The binder covered a patch on a chromo domain-containing protein from Planctomycetaceae, made up of several strands, the loops beside them and the edge of a helix. This surface mixed acidic and basic side chains with aliphatic and aromatic ones. The binder was a nanobody of 120 residues, numbered sequentially along its chain, as was the target.

Target sequence: MENELAMPAKRKKLASGAKVRLKAGSTIPEVPPVNADQWTGVVIEAKGRGDALQYIVEWDEETEQRMPADFIKACEETGLFYKMACLPHQDVEACE

Starting nanobody: EVQLVESGGGLVQPGGSLRLSCAASGFTFSSAYMAWFRQAPGKEREFVAESSRTGRLSYGASVVGRFTMSRDDSKNTVYLQMNSLRAEDTAVYYCAAIVFDWGGTATTYWGQGTLVTVSS

Here is the predicted structure of the unmutated complex.
Amino acid sequence: MENELAMPAKRKKLASGAKVRLKAGSTIPEVPPVNADQWTGVVIEAKGRGDALQYIVEWDEETEQRMPADFIKACEETGLFYKMACLPHQDVEACE
Amino acid sequence: EVQLVESGGGLVQPGGSLRLSCAASGFTFSSAYMAWFRQAPGKEREFVAESSRTGRLSYGASVVGRFTMSRDDSKNTVYLQMNSLRAEDTAVYYCAAIVFDWGGTATTYWGQGTLVTVSS
């Protein structure tokens, strides 16, 4: 049996300013439940290495305009900042 | 310790201009939303302007087109250029910093304020 693990795709750490999209099926931790399909933003900071790599992402204006009003209200009531998220690197992908 | 120090307030005639500054320390300046608010006597604090971490600017409806916010990350300073001033712009102007953490929460810090008086 040939071992197919020998050639995994090389992962590239995203730089500050990189445009990203939340992958389908991913959730945003710490915030109220929301449908975040097609949410896009910009990487602000990165922390960690390897599988522990995380990004702070600032959502773009188009994404903010699509956020449900009740989601925004719930975030404000609990001290959560809806304009940004901390995401595992596995949950985001570079986009244009 | 977080500190925000506003300056540049004063007395100005209607139609005049004034530039406010806010010097910040005690946090990573480039990682914060910076904002200006104002409060006139007997009124609630009113949003004036903000600058996001990517440099996106937003303004309150009462000042859009007349006020311009900028930030200089090398000096840890934000500015508010106020043009075409009106009597109703008279207020104490406050600098604010909204600092987001890795747990997904934000803390808002306030300056002491600087008084702007627009009067004939």

Every structure and every statement about binding here came from computational prediction, not from measurement. Each candidate was made from the baseline, the best design up to that point, and compared with it. Edits always refer to the binder, whose three binding loops are CDR1, CDR2 and CDR3.

## Candidate 1: S31R

The S31R mutant was classed as neutral for predicted affinity, and the baseline stayed. In CDR1, Ser31 had only grazed the target's Glu45, whereas arginine lay against it and formed a salt bridge. An exposed charge pair often gains little over contact with water, which may be why the new bridge brought no advantage.

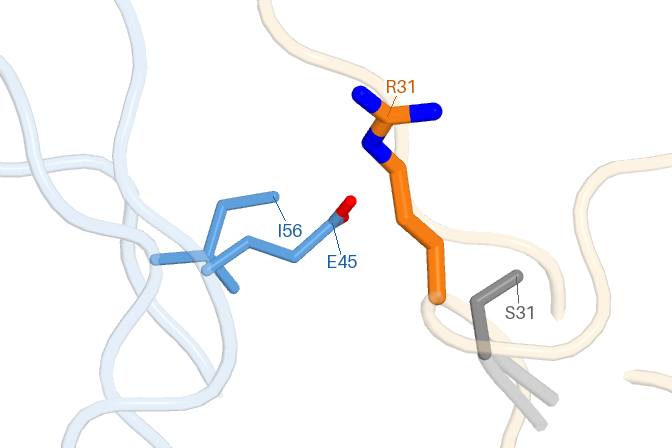
S31R beside target Glu45 and Ile56, with the old side chain gray, the new one orange and the target's residues blue. Throughout, dashed lines are the polar contacts of just the one model drawn; the text counts only contacts that most of the models share.

## Candidate 2: Y33R

Following Y33R, predicted binding was greatly reduced. Tyr33 in CDR1 had hydrogen-bonded to the target's Glu58 and packed against Glu58, Phe81, Lys83 and Met84. The arginine variant could not be placed reliably. Arginine could in principle pair with the glutamate, but it probably replaced the ring poorly and brought positive charge close to Lys83.

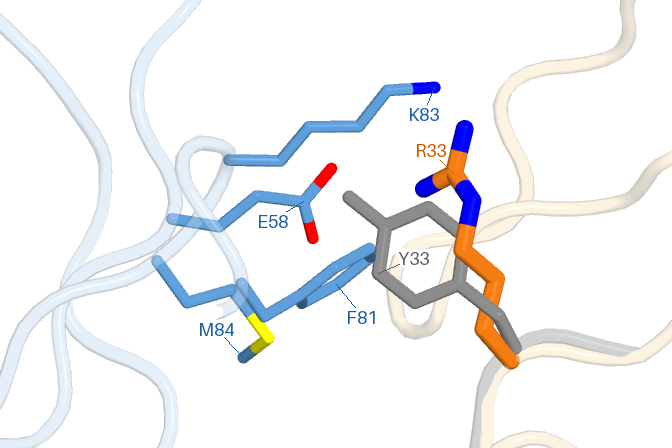
Y33R laid onto the earlier design's pose, with target Glu58, Phe81, Lys83 and Met84.

## Candidate 3: G103Y

The G103Y variant's modelled affinity probably sank below the baseline. Gly103 in CDR3 had made only marginal contact with the target's Glu30, and with tyrosine there no dependable binding arrangement emerged. A bulky, rigid ring may have been hard to accommodate, though the contacts did not establish the cause.

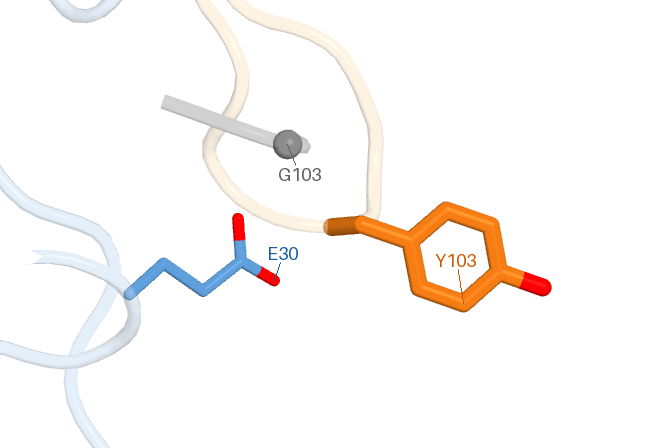
G103Y near target Glu30.

## Candidate 4: E50W

E50W fell into the affinity-reducing class in the predictions. Glu50 in CDR2 had formed a salt bridge with the target's Lys83, and the tryptophan variant's position on the target was uncertain. The edit removed the lysine's charge partner and added a large ring, and either change could have been responsible.

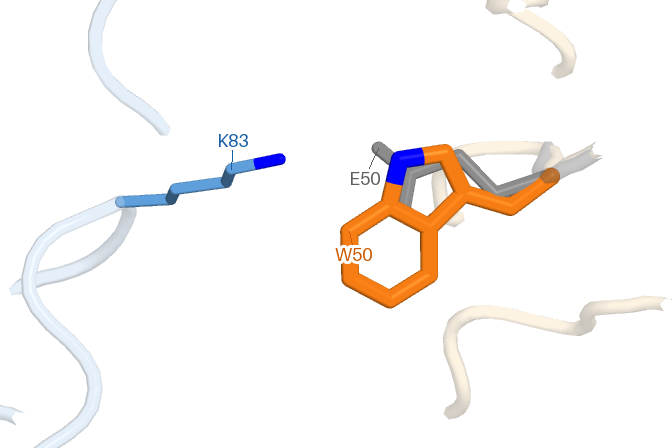
E50W laid onto the earlier design's pose, with target Lys83.

## Candidate 5: W102I

After W102I, computed binding was weaker. Trp102 in CDR3 had spread across the target's strands, touching Glu45, Ala46, Lys47, Gln54, Tyr55, Ile56 and Cys86. The isoleucine variant gave no trustworthy complex. Isoleucine is also hydrophobic, but its compact, branched shape probably could not cover the area that the flat indole had.

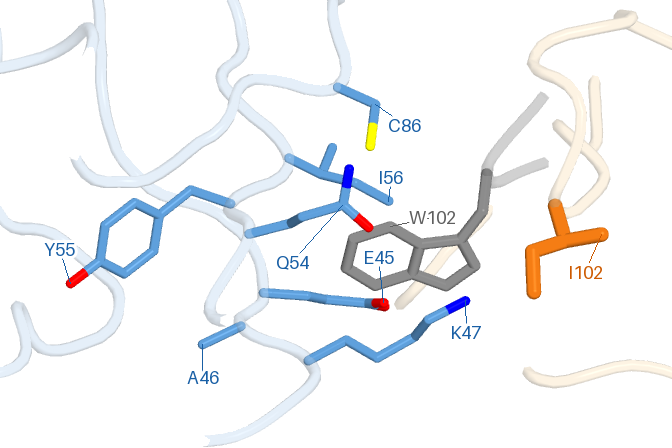
W102I laid onto the earlier design's pose, with target Glu45 to Lys47, Gln54 to Ile56, and Cys86.

## Candidate 6: G104L

With G104L, predicted affinity probably rose above the baseline. Gly104 in CDR3 had offered only a backbone hydrogen bond to the target's Phe81, while leucine packed against Ile56, Met84, Ala85 and Cys86. Elsewhere, binder Thr54 lost its backbone hydrogen bond to target Glu58, binder Arg56 lost its salt bridge to the same residue, and binder Phe100 left target Ile56. Burying leucine on a nonpolar surface apparently outweighed those losses. This candidate became the baseline.

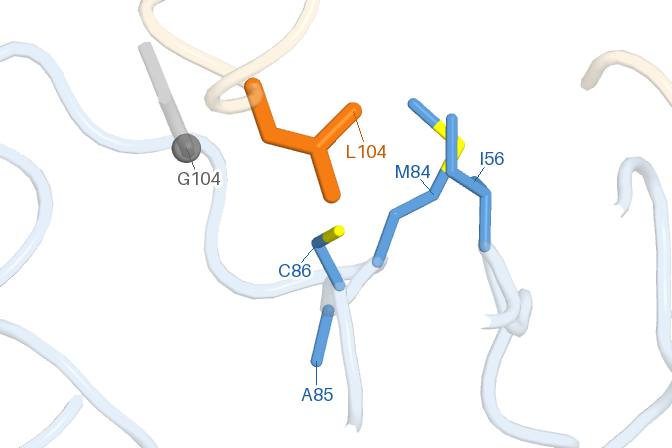
G104L with target Ile56, Met84, Ala85 and Cys86.

## Candidate 7: T108Y

The predictions classed T108Y as affinity-reducing. Thr108 in CDR3 had made no persistent contact with the target, yet the tyrosine variant lacked a well-defined placement. No lost contact explained this, although an indirect effect on the loop's shape was possible.

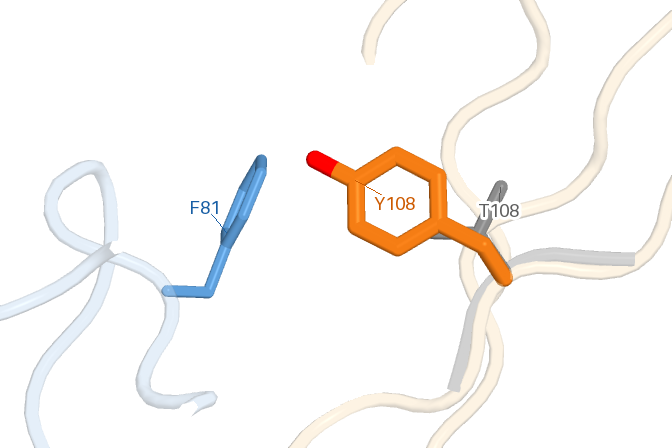
T108Y laid onto the earlier design's pose, with target Phe81.

## Candidate 8: R53N

Following R53N, modelled binding was essentially unaltered, so the edit was not kept. Arg53 in CDR2 had packed on the target's Ile44, Glu45 and Met84, with a salt bridge to Glu45 and a backbone hydrogen bond to Glu58. Asparagine retained only the Ile44 contact and the backbone bond.

The binder also shifted. Its Arg56 regained the salt bridge to Glu58, and its Phe100 moved from Phe81 onto Ile56 and Ala85. Meanwhile, binder Tyr33 lost its hydrogen bond to Glu58 and Trp102 left target Lys47. The gains and losses seemed to cancel.

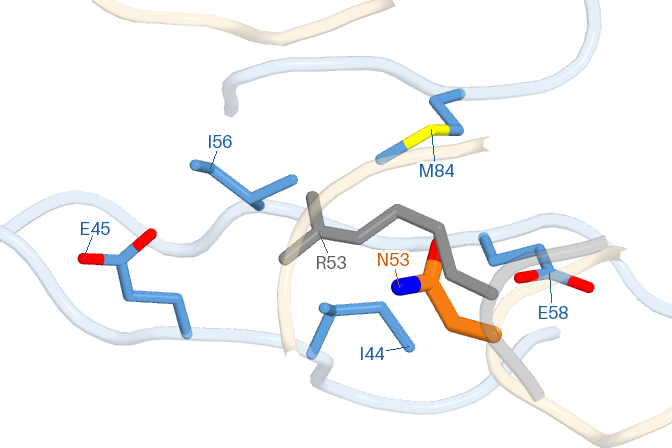
R53N with target Ile44, Glu45, Ile56, Glu58 and Met84.

## Candidate 9: R56S

The R56S variant's predicted affinity probably fell far below the baseline. From CDR2, Arg56 had hydrogen-bonded to the backbone of the target's Trp59, packed on Glu61 and formed a salt bridge with Glu64. With serine, the complex could not be modelled convincingly. A short, neutral side chain presumably could neither reach this acidic helix nor complement its charge.

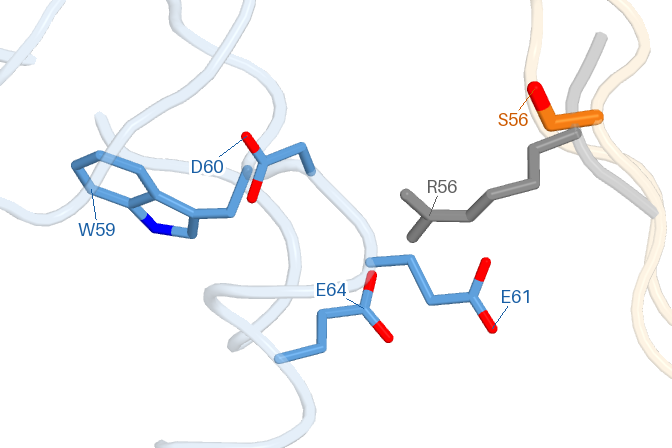
R56S laid onto the earlier design's pose, with target Trp59, Asp60, Glu61 and Glu64.

## Candidate 10: F29S and F100A

The double mutant F29S and F100A was classed as enhancing predicted affinity. Position 29 in CDR1 had no lasting target contact before or after. In CDR3, Phe100 had packed on the target's Phe81 and Met84, whereas alanine only brushed Met84. Binder Tyr33 gained packing on target Glu58, and binder Leu104 left Ile56, Met84 and Cys86.

Removing a ring may have let CDR3 settle differently, but the contacts did not clearly explain the gain, and neither edit was tested alone. Both joined G104L in the baseline.

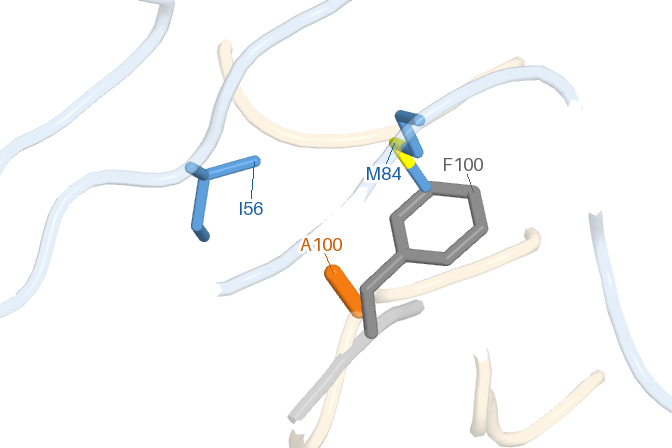
F100A with target Ile56 and Met84, the old binder laid onto the new pose.

## Candidate 11: Y33Q and T105V

Following Y33Q and T105V, predicted binding was reduced. Of the target's Glu58, Phe81, Lys83 and Met84, all packed against Tyr33, glutamine kept only Phe81. In CDR3, Thr105 had skimmed target Leu80, and valine made similarly faint contact with Leu80 and Glu30. Binder Trp102 also lost its packing on Cys86. The missing ring was a plausible cause, consistent with Y33R, but the two edits could not be separated.

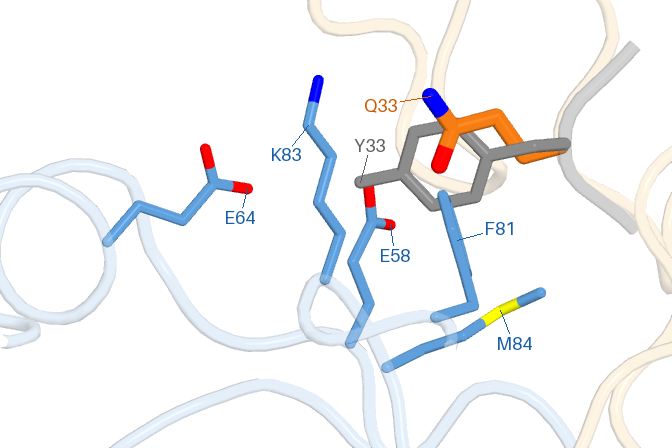
Y33Q with target Glu58, Glu64, Phe81, Lys83 and Met84.

## Candidate 12: L104T

With L104T, computed affinity probably dropped well below the baseline. Leu104 had by now been packing on the target's Val31 and Ala85, with a backbone hydrogen bond to Phe81. The threonine variant found no reliable fit. Being shorter and partly polar, threonine was probably a poor match for this nonpolar site.

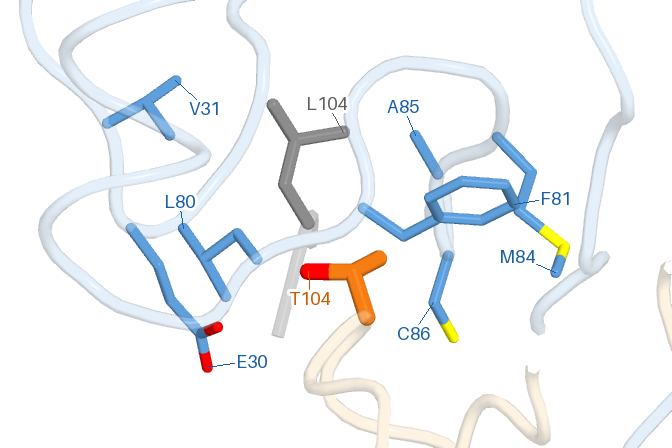
L104T with target Glu30, Val31, Leu80, Phe81, Met84, Ala85 and Cys86.

## Candidate 13: S52K and D101Y

The S52K and D101Y pair was predicted to be affinity-reducing. Ser52 in CDR2 had hydrogen-bonded to the target's Glu58; lysine instead lay against it and formed a salt bridge with Glu64. Asp101 in CDR3 had no stable contact, and tyrosine only grazed target Lys47 and Cys86.

Binder Tyr33 gained a hydrogen bond to Lys83 and binder Arg56 a salt bridge to Glu61. However, Tyr33 and Thr54 stopped packing on Glu58, and Arg56 lost its bond to the target's Trp59 backbone. New charge pairs apparently did not make up for a looser fit around Glu58, though neither edit could be blamed alone.

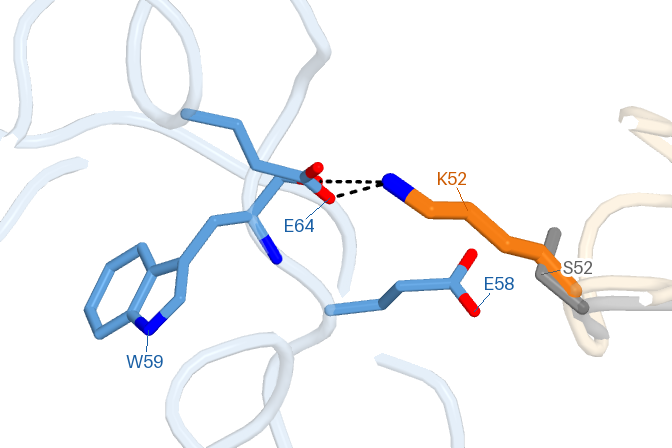
S52K with target Glu58, Trp59 and Glu64.

## Candidate 14: A106L

After A106L, modelled binding was sharply reduced. Ala106 in CDR3 had rested against the target's Phe81, and the leucine variant had no credible placement. Leucine suits an aromatic neighbor chemically, so the likelier problem was space: a gap that fitted a methyl group may have admitted nothing much larger.

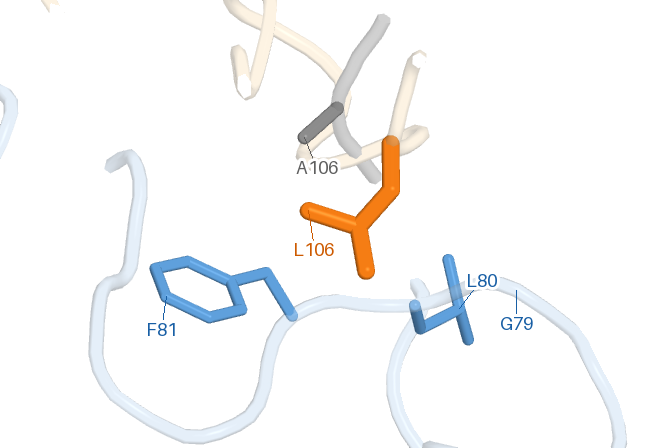
A106L with target Gly79, Leu80 and Phe81.

## Candidate 15: G103M

The G103M variant's predicted affinity probably stayed level with the baseline, which was retained. Gly103 had no consistent target contact in this design, and methionine made only glancing contact with the target's Glu30 and Leu80. Its flexibility may have let it fit where tyrosine had not, although the baselines differed. It seemed to bury too little surface to help.

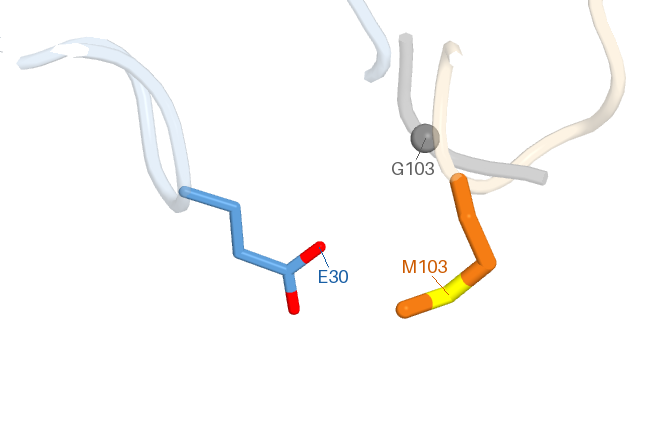
G103M near target Glu30, the old binder laid onto the new pose.

## Candidate 16: R53N

On the current baseline, R53N was classed as affinity-enhancing in the predictions. Arginine and asparagine both packed on the target's Ile44 and made a backbone hydrogen bond to Glu58. The only other change was that binder Thr54 stopped packing on target Val42, so the contacts did not account for the gain.

Unlike in candidate 8, where the edit had been neutral, Arg53 no longer had a salt bridge with Glu45 to lose. A shorter side chain may therefore have done the same job with less flexibility to give up. R53N was carried into the baseline.

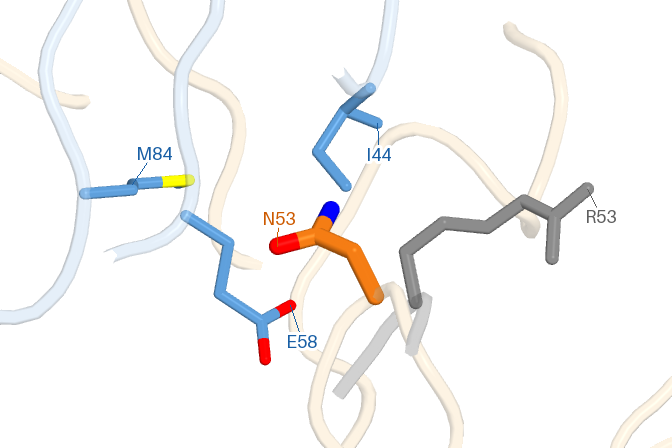
R53N with target Ile44, Glu58 and Met84.

## Candidate 17: A106G

Following A106G, predicted binding was much weaker. Ala106 had only lightly touched the target's Phe81 in this baseline, and glycine made no sustained contact. So small a loss hardly explained so large an effect, but glycine may also have loosened CDR3. Together with A106L, this suggested a narrow tolerance for size at this position.

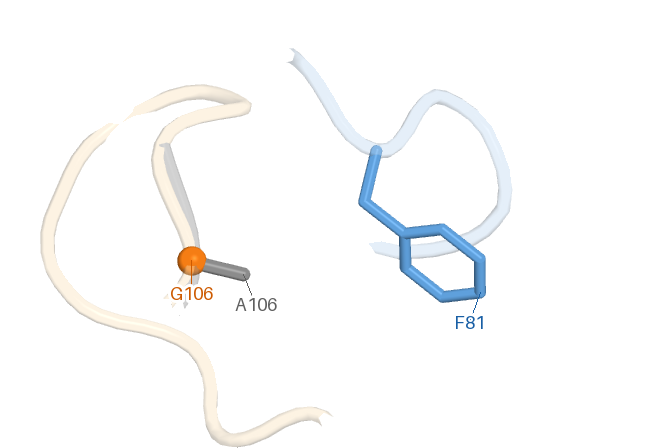
A106G beside target Phe81.

## Candidate 18: L104T

The L104T variant's modelled affinity probably slipped below the baseline, as it had more steeply in candidate 12. Leu104 had now been nestled among the target's Ile28, Val31, Phe71, Leu80, Tyr82 and Ala85. Threonine kept the backbone bond to Phe81 but packed only on Val31. It added hydrogen bonds to the backbones of target Pro29 and Glu30, and binder Thr105 gained packing on Leu80. These additions apparently could not replace a filled hydrophobic pocket.

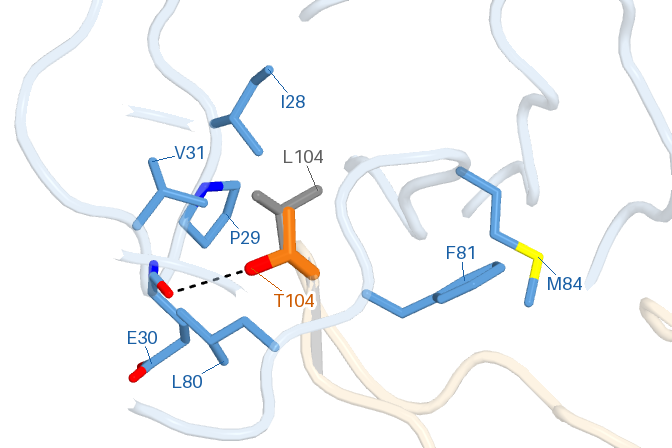
L104T with target Ile28, Pro29, Glu30, Val31, Leu80, Phe81 and Met84.

## The final design and the target's preferences

The best design overall was candidate 16, carrying F29S, R53N, F100A and G104L. It was predicted to bind far better than the starting nanobody, and its interface was modelled with confidence.

Final nanobody: EVQLVESGGGLVQPGGSLRLSCAASGFTSSSAYMAWFRQAPGKEREFVAESSNTGRLSYGASVVGRFTMSRDDSKNTVYLQMNSLRAEDTAVYYCAAIVADWGLTATTYWGQGTLVTVSS

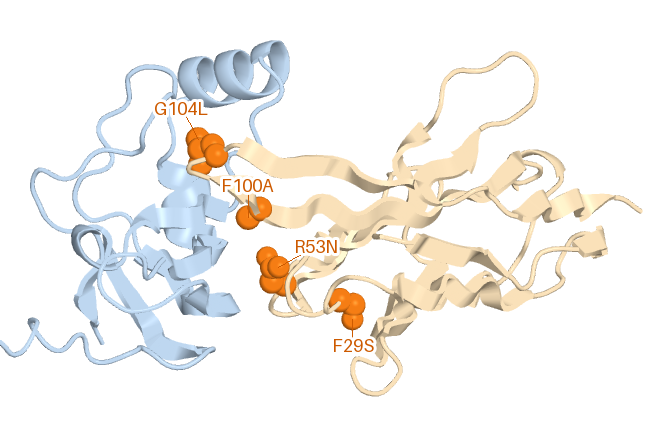
The whole final complex, with the target pale blue, the binder pale orange and the side chains that differ from the start as orange spheres.

The predictions favored a CDR3 with hydrophobic side chains of well-matched size. Leucine at 104 filled the pocket around the target's Val31, Phe71 and Leu80 and did better than glycine or threonine. Position 102 favored the broad ring of tryptophan, which ended up against target Pro29, Gln54, Cys86 and Pro88. Position 106 preferred alanine to a larger or smaller residue. Alanine at 100, against target Ile56 and Met84, was sufficient alongside F29S. Backbone hydrogen bonds from binder Asp101, Gly103 and Leu104 to target Lys47, Cys86 and Phe81, respectively, also held the loop.

In CDR1 and CDR2, the predictions favored an aromatic Tyr33 over the target's Glu58, Phe81, Lys83 and Met84, an acidic Glu50 opposite Lys83, and a long, basic Arg56 reaching Glu58 and Glu64. Small polar residues at binder positions 52 to 54 hydrogen-bonded to Glu58 through side chain or backbone.

The predictions disfavored removing those rings and charges at 33, 50, 56 and 102, putting a short polar residue in the pocket at 104, and adding tyrosine at 103 or 108. Candidates with an extra salt bridge from position 31 or 52 brought no predicted gain, so close fit appeared to matter more on this surface than added charge pairs.